# Side-chain replacements in a minibinder against a PqqD family protein

The target was a PqqD family protein from Streptomyces.

Target sequence: MPHRIAADVVWMSDDGEVRLYDPASGEFQTLNSTATELWLLIAEGRDTEDIAAELGRRYGAEDPGQLDEITRDVTEFLTRLTRQGLLTTDEQEPPGADGGGRPPHGAQAVADV

Starting binder sequence: SKKEEIKREAKILKKYIKIIIRLTLKLAAGEKLTKKEEKEVKEIEEVYNKFSKLKLKDKELKQLWRFYSTLMPVLLKEIAKQ

Modelled complex:
């Protein structure tokens, strides 16, 4: 299940840091180097498995045990940001592939959740 | 060149986005703007007016402009509270 940046969140990458503002919470954040790396992979549309594989490649940690550990760390990070409202999961693609509908308003389907 | 122009415009938007953030947080913390910072607010408004007239086609510039345009009303609201 891919995570997506919540549609109302605005952000930029500058000098290896991501800066963001969430209008729903009114909060500004600057992401550290590790969080920035994950954020940018999320912004590319990669799912948890692809993110973990890419991180394993970047850091030379590609055996199955290391990849499992990275996957758990990535999953915890994605869950935390989702609870903060910075990320969402696409509820239109649950198991079963029935194409559940959510009303499209504004630019983001996430705002309906 | 067109590529160099895009880089200059992105650099301008990134610069002033960071200033908007700093001033907004300073005001939210209850501090007052200095005279230098009041000049920065005027520069922020000038940049806004300039870019609002442009038809941006580059993806990075559009993303930066969305960030800028979202933050400017936030800063102005904090100023008005003073």
């Amino acid at each position: 299940m891919p995570h997506r940046i919540a549609a109302d969140v605005v952000w930029m990458s500058d000098d290896g840091e991501v800066r963001l503002y969430d209008p729903a919470s009114g909060e500004f954040q600057t992401l550290n180097s590790t969080a920035t790396e994950l954020w940018l992979l999320i912004a590319e549309g990669r799912d948890t498995e692809d993110i973990a594989a890419e991180l394993g490649r970047r850091y030379g940690a590609e055996d199955p045990g290391q990849l499992d550990e990275i996957t758990r760390d990535v999953t915890e990070f994605l869950t935390r940001l989702t609870r903060q409202g910075l990320l969402t999961t696409d509820e239109q693609e649950p198991p079963g592939a029935d194409g559940g509908g959510r009303p499209p308003h504004g630019a983001q389907a996430v705002a309906d959740v | 060149s067109k590529k160099e122009e895009i880089k200059r415009e992105a650099k301008i938007l990134k610069k002033y986005i960071k200033i908007i953030i700093r001033l907004t947080l300073k005001l939210a913390a209850g501090e007052k703007l200095t005279k230098k910072e009041e000049k920065e607010v005027k520069e922020i408004e000038e940049v806004y007016n300039k870019f609002s007239k442009l038809k941006l086609k580059d993806k990075e510039l559009k993303q930066l402009w969305r960030f800028y345009s979202t933050l400017m009303p936030v800063l102005l609201k904090e100023i008005a509270k003073q």

Every structure and binding outcome described here came from computation rather than from experiment.

## Step 1: Phe67→Val

The Phe67→Val variant's predicted affinity for the target decreased sharply. In the parent sequence, Phe67 on binder helix 3 lay against target strand residues Val10, Trp11, Met12, Arg19 and Leu20. With valine, the binder could not be placed reliably, probably because so short a side chain could not cover this broad patch. Phe67 was retained.

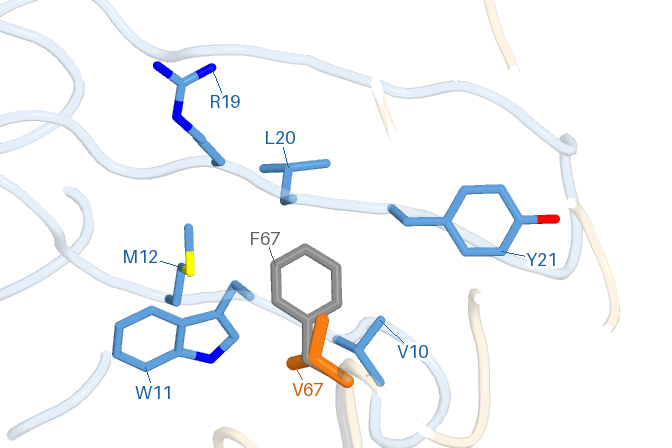
Phe67→Val overlaid on the parent pose, with the old side chain in gray, the new one in orange and target residues, including Val10, Trp11 and Met12, in blue. Only one of the repeated predictions is pictured each time, with dashes for its possible hydrogen bonds; a bond that most other predictions lack is treated as absent in the text.

## Step 2: Ile17→Thr

Against the target, the Ile17→Thr variant was predicted to perform worse than the parent sequence. Both side chains touched target Met12 from helix 1, but the smaller, more polar threonine was presumably a poorer partner for methionine. Binder Lys14 also lost its hydrogen bond to the backbone of target Ser13, although binder Phe67 gained contact with target Tyr21. Isoleucine stayed.

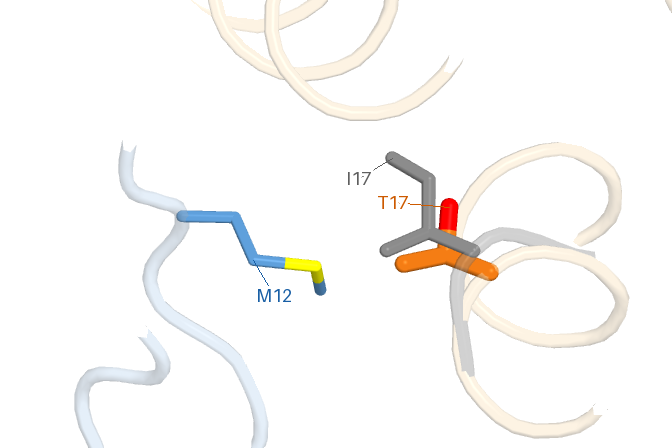
Ile17→Thr beside target Met12.

## Step 3: Phe67→Tyr

In this binder, Phe67→Tyr greatly reduced predicted binding, and no dependable model of the complex emerged. Tyrosine keeps the ring that rested on the target's strands but adds a hydroxyl group. That group may have lacked either room or a hydrogen-bonding partner in the patch around target Val10 and Met12. The replacement was discarded.

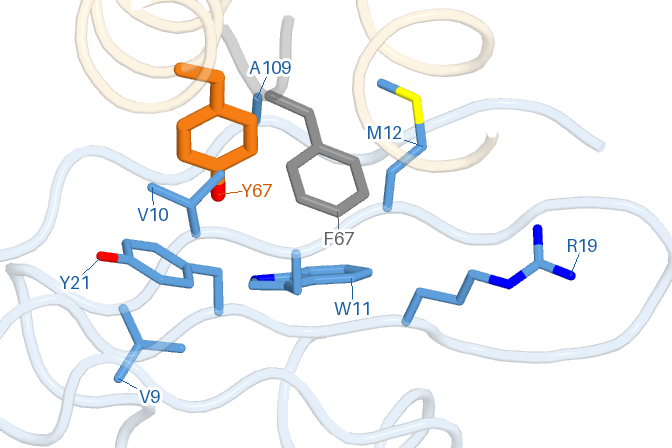
Phe67→Tyr among target residues including Val10, Trp11, Met12, Arg19 and Tyr21.

## Step 4: Phe67→Trp

The computed affinity of the Phe67→Trp variant fell steeply. Its binding position was uncertain, perhaps because the larger indole ring did not fit where the phenyl ring had sat. Together with valine and tyrosine, this suggested that the site required a particular size and shape, beyond mere hydrophobicity or aromaticity. The parent sequence kept phenylalanine.

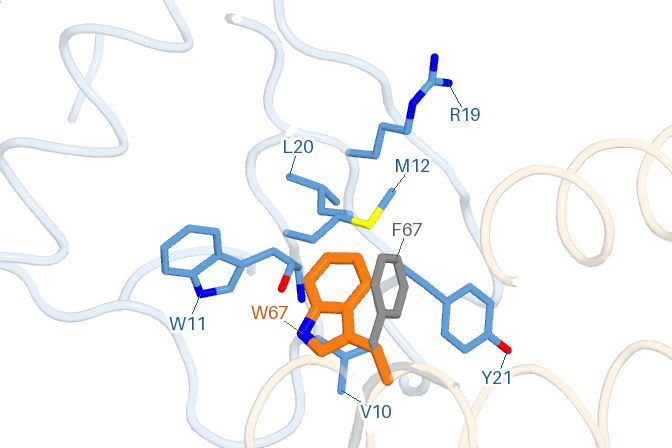
Phe67→Trp overlaid on the parent pose, near target Val10, Trp11, Met12 and Arg19.

## Step 5: Leu25→Phe

The Leu25→Phe variant was modelled as performing far worse than the parent sequence. Like leucine, the new ring on helix 1 met target Phe28, but neighbouring binder Thr24 lost its contact with that residue. The extra bulk may have disturbed how the helix sat, outweighing any benefit of pairing two aromatic rings. Leucine remained.

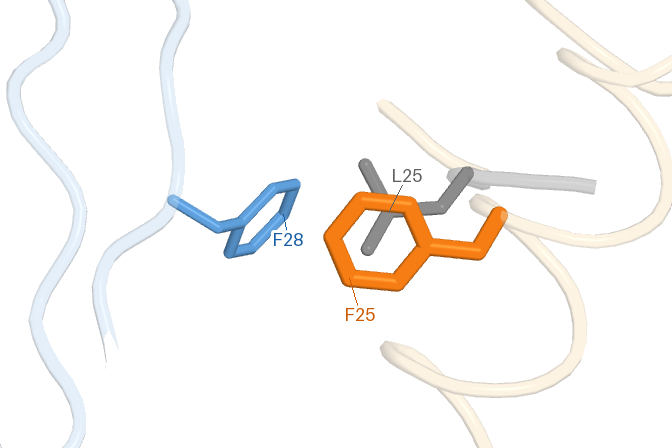
Leu25→Phe next to target Phe28.

## Step 6: Gln63→Leu

Gln63→Leu severely weakened predicted binding. Gln63, on helix 3, had both leaned against target Trp11 and formed a hydrogen bond to its backbone, whereas the variant had no well-defined bound arrangement. Exposed backbone groups on a strand favor polar partners, and leucine's inability to supply one was a plausible cause. The replacement was not carried forward.

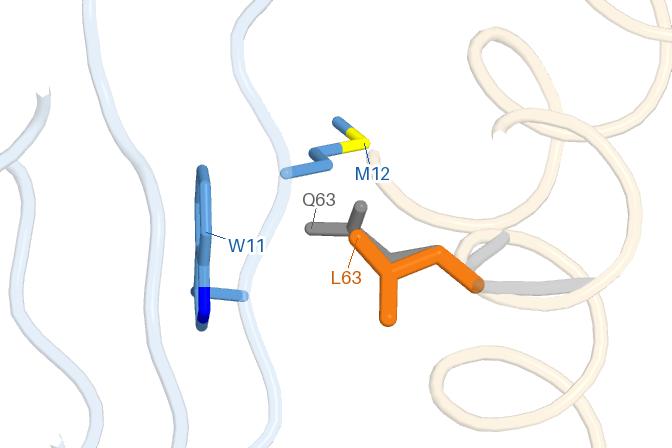
Gln63→Leu overlaid on the parent pose, with target Trp11 and Met12.

## Step 7: Leu25→Ala

The Leu25→Ala variant's predicted affinity was essentially maintained. Alanine no longer reached target Phe28 and found no other lasting partner, which implied that leucine's contact contributed little. Alanine also suits a helix well, so the shortening probably carried little structural cost. Without a clear gain, the parent sequence stood.

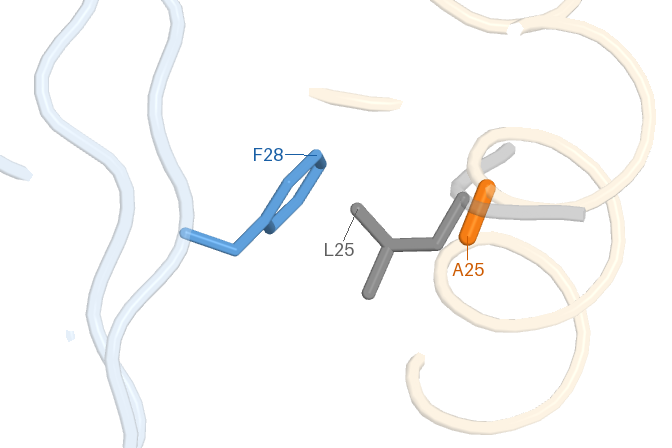
Leu25→Ala with target Phe28.

## Step 8: Lys14→Phe

Against the target, the Lys14→Phe variant was expected to perform much worse than the parent sequence. From helix 1, Lys14 had lain along target Met12 and Asp14 and hydrogen-bonded to the backbone of target Ser13. Phenylalanine gave no trustworthy complex. A rigid, uncharged ring seemed ill suited to a site offering a backbone carbonyl and an acidic side chain, and lysine was kept.

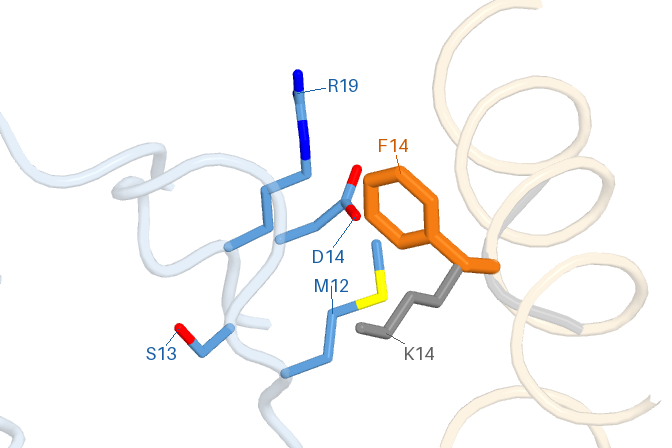
Lys14→Phe overlaid on the parent pose, near target Met12, Ser13, Asp14 and Arg19.

## Step 9: Thr70→Tyr

In this binder, Thr70→Tyr strongly reduced modelled binding. Thr70 had sat against target Val10 and Tyr21, about one turn along helix 3 from binder Phe67. The variant could not be positioned with confidence, possibly because a large ring in place of compact threonine held the helix away from the strands. Threonine was retained.

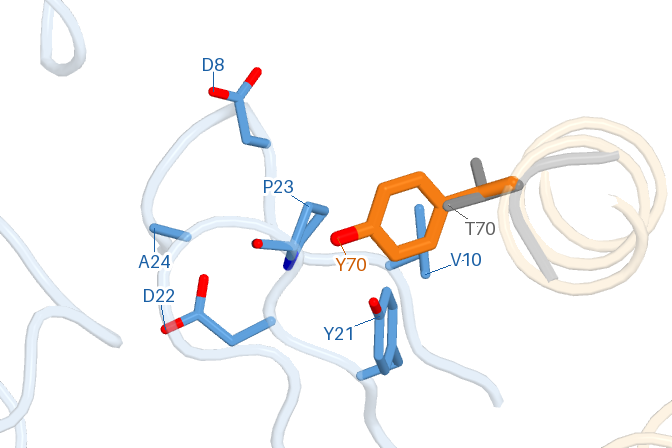
Thr70→Tyr overlaid on the parent pose, near target Asp8, Val10, Tyr21 and Pro23.

## Step 10: Thr24→Ser

The Thr24→Ser variant's computed affinity dropped by a large margin. Thr24 on helix 1 had touched target Phe28, and with serine the binding mode became unclear. Serine keeps the hydroxyl but lacks the methyl group, so nonpolar contact with the ring may have mattered, though that alone hardly explained so large an effect. The parent sequence was unchanged.

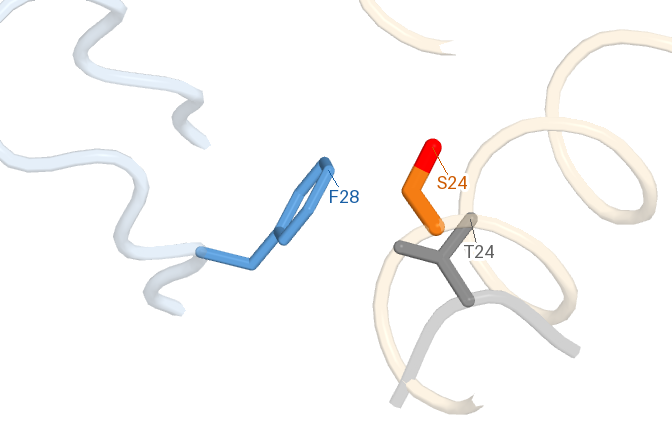
Thr24→Ser beside target Phe28.

## Step 11: Lys14→Leu

The Lys14→Leu variant performed far worse than the parent sequence in the predictions, and its placement on the target was unreliable. Leucine could in principle mimic lysine's hydrocarbon stem against target Met12, but it offers nothing polar to target Ser13 or Asp14. As with phenylalanine, the missing amino group was the likely problem. Lys14 stayed.

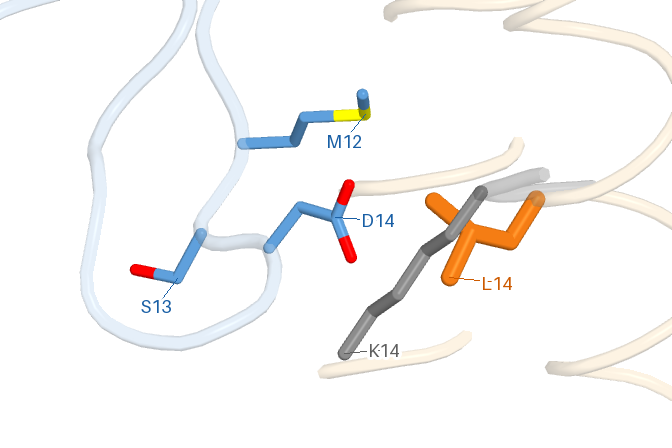
Lys14→Leu with target Met12, Ser13 and Asp14.

## Step 12: Leu25→Val

Leu25→Val reduced predicted binding. Valine gave up the contact with target Phe28 and made no persistent new one, but alanine had done the same without penalty, so the contacts did not explain the result. One possibility was that valine, which branches at its β-carbon, suited this part of helix 1 less well than leucine or alanine. It was not adopted.

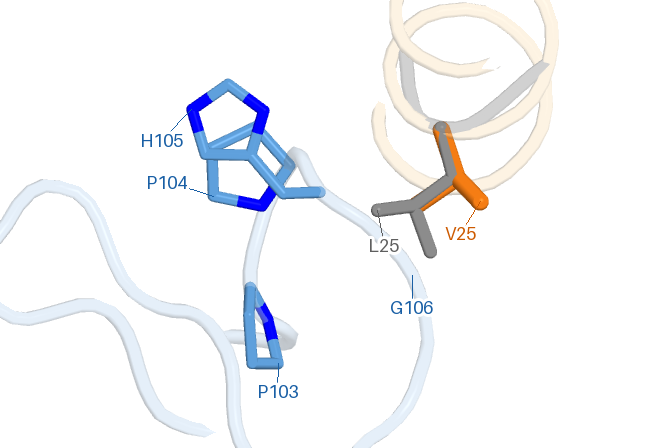
Leu25→Val with the parent binder overlaid on the variant's pose, near target Pro103, Pro104, His105 and Gly106.

## Step 13: Glu9→Tyr

The Glu9→Tyr variant's predicted affinity for the target increased. Glu9 on helix 1 had had no consistent partner, whereas tyrosine rested against Val113, the target's last residue, and the binding pose shifted. An aromatic ring offers valine a better nonpolar surface than glutamate does, and it may have helped to settle the target's C-terminal tail against the binder. The shift could also have contributed. This variant became the parent sequence.

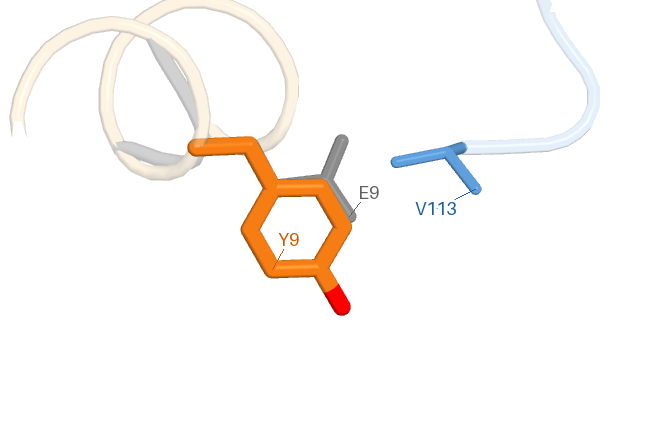
Glu9→Tyr with the preceding binder overlaid on the variant's pose, beside target Val113.

## Step 14: Leu61→Tyr

Against the target, the Leu61→Tyr variant was predicted to perform far worse than the new parent sequence. In that parent, Leu61 on helix 3 also touched target Val113, but with tyrosine no convincing complex was obtained. Where leucine already reached the valine, a longer, hydroxyl-bearing ring may have crowded the site or the binder's own helices. Leu61 was kept.

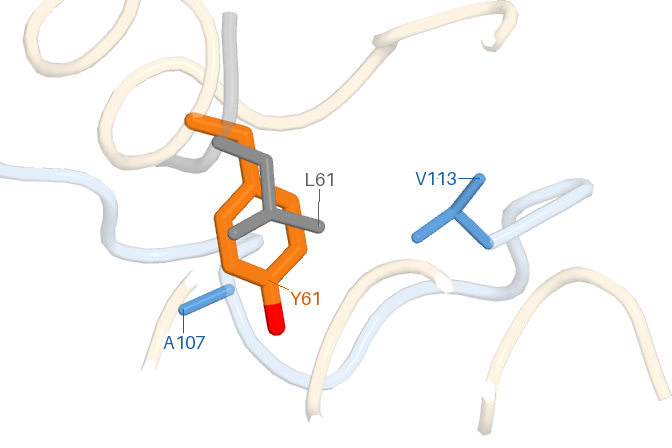
Leu61→Tyr overlaid on the parent pose, with target Ala107 and Val113.

## Step 15: Leu56→Ile

In this binder, Leu56→Ile did not appreciably alter computed binding. Either isomer contacted target Val113 from the loop between helices 2 and 3, suggesting some tolerance for the shape of a nonpolar side chain here. Binder Asp58 gained a main-chain hydrogen bond with the backbone of target Val113, but this brought no evident net benefit. The parent sequence retained leucine.

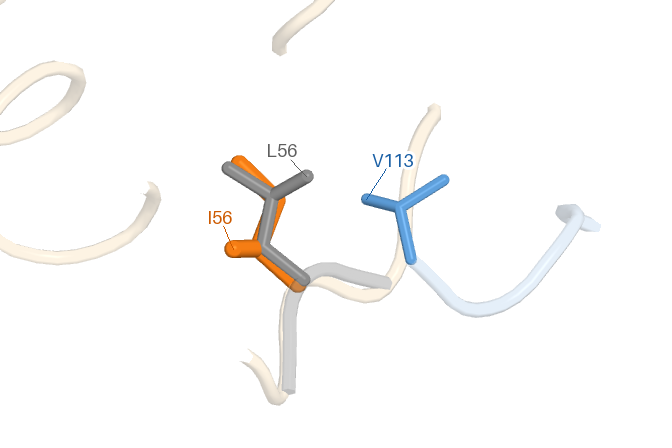
Leu56→Ile with the parent binder overlaid on the variant's pose, beside target Val113.

## Step 16: Asp58→Gly

The Asp58→Gly variant's modelled affinity decreased. Neither residue made sustained contact with the target from this loop position, yet the pose moved and binder Lys14 lost its hydrogen bond to the backbone of target Ser13. The effect was presumably indirect, with flexible glycine perhaps loosening the loop leading into helix 3. Aspartate remained.

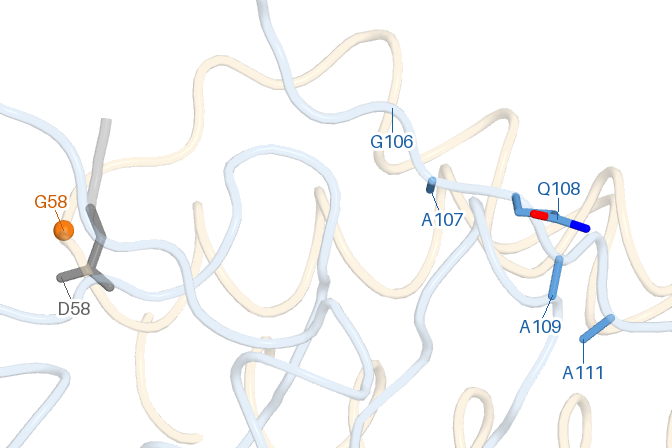
Asp58→Gly with target Gly106, Ala107, Gln108, Ala109 and Ala111.

## Step 17: Leu71→Ile

The Leu71→Ile variant was predicted to perform better than the parent sequence. Isoleucine on helix 3 met the same target residues as leucine, Tyr21 and Phe28, while binder Leu25 lost its apparently dispensable contact with target Phe28. No new partner accounted for the gain, although the different branching may have fitted the two rings more closely. Ile71 was carried forward alongside Tyr9.

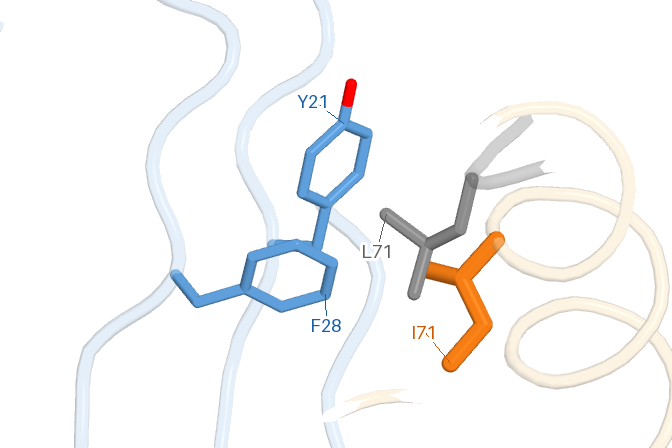
Leu71→Ile against target Tyr21 and Phe28.

## Step 18: Ser52→Arg

Ser52→Arg left predicted binding about the same. Neither serine nor the much longer arginine engaged the target steadily from this position on helix 2, which probably explained the tolerance. Elsewhere, binder Ile21 picked up a contact with target Arg19 without any clear advantage. The replacement was not kept.

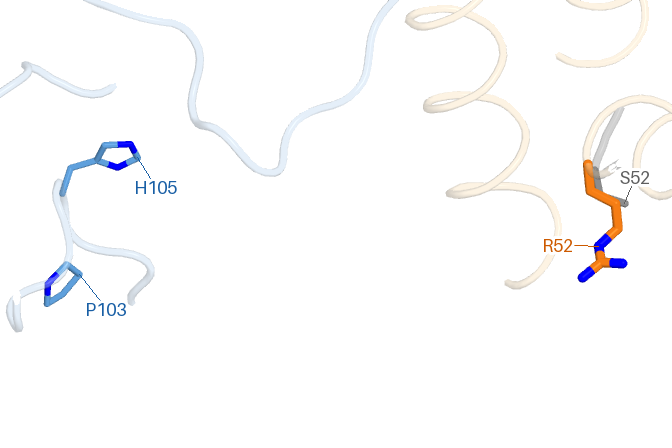
Ser52→Arg with target Pro103 and His105.

## What the target wants from a binder

The best design combined Glu9→Tyr and Leu71→Ile. It was predicted to bind far better than the starting sequence, and its interface was modelled with confidence.

Final binder sequence: SKKEEIKRYAKILKKYIKIIIRLTLKLAAGEKLTKKEEKEVKEIEEVYNKFSKLKLKDKELKQLWRFYSTIMPVLLKEIAKQ

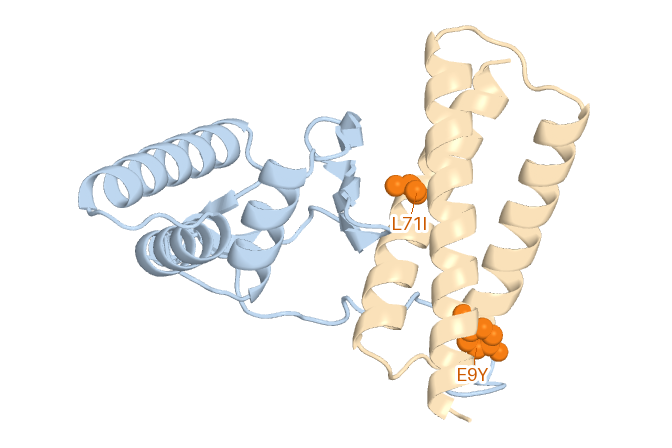
The whole final complex, with the target in pale blue, the binder in pale orange and the replaced side chains, Tyr9 and Ile71, as orange spheres.

The predictions favored a closely fitted, largely nonpolar face over the target's strands. At its centre was binder Phe67, for which valine, tyrosine and tryptophan were all poor substitutes. Around it, isoleucine was preferred to threonine at binder position 17, against target Met12, and to leucine at position 71, against target Tyr21 and Phe28. Threonine was preferred to serine at binder position 24 and to tyrosine at position 70. Binder Ile21, Leu64 and Val74 completed this face but were not varied.

Polar side chains were favored where the target exposed backbone or charge, with binder Lys14 at target Ser13 and Asp14, and binder Gln63 at target Trp11. Binder Lys18 and Arg66, both untested, added a salt bridge to target Asp14 and a hydrogen bond to the backbone of target Ala7, respectively.

At the target's tail, the models favored a nonpolar seat for Val113, made of binder Tyr9, Leu61 and either leucine or isoleucine at position 56. In the final complex, the backbones of binder Lys53, Lys55 and Lys57 also paired with that of the tail, and Lys57 formed a salt bridge with target Asp112.

The predictions argued against aromatic bulk at binder positions 25, 61 and 70, nonpolar replacements at 14 and 63, valine at 25 and glycine at 58.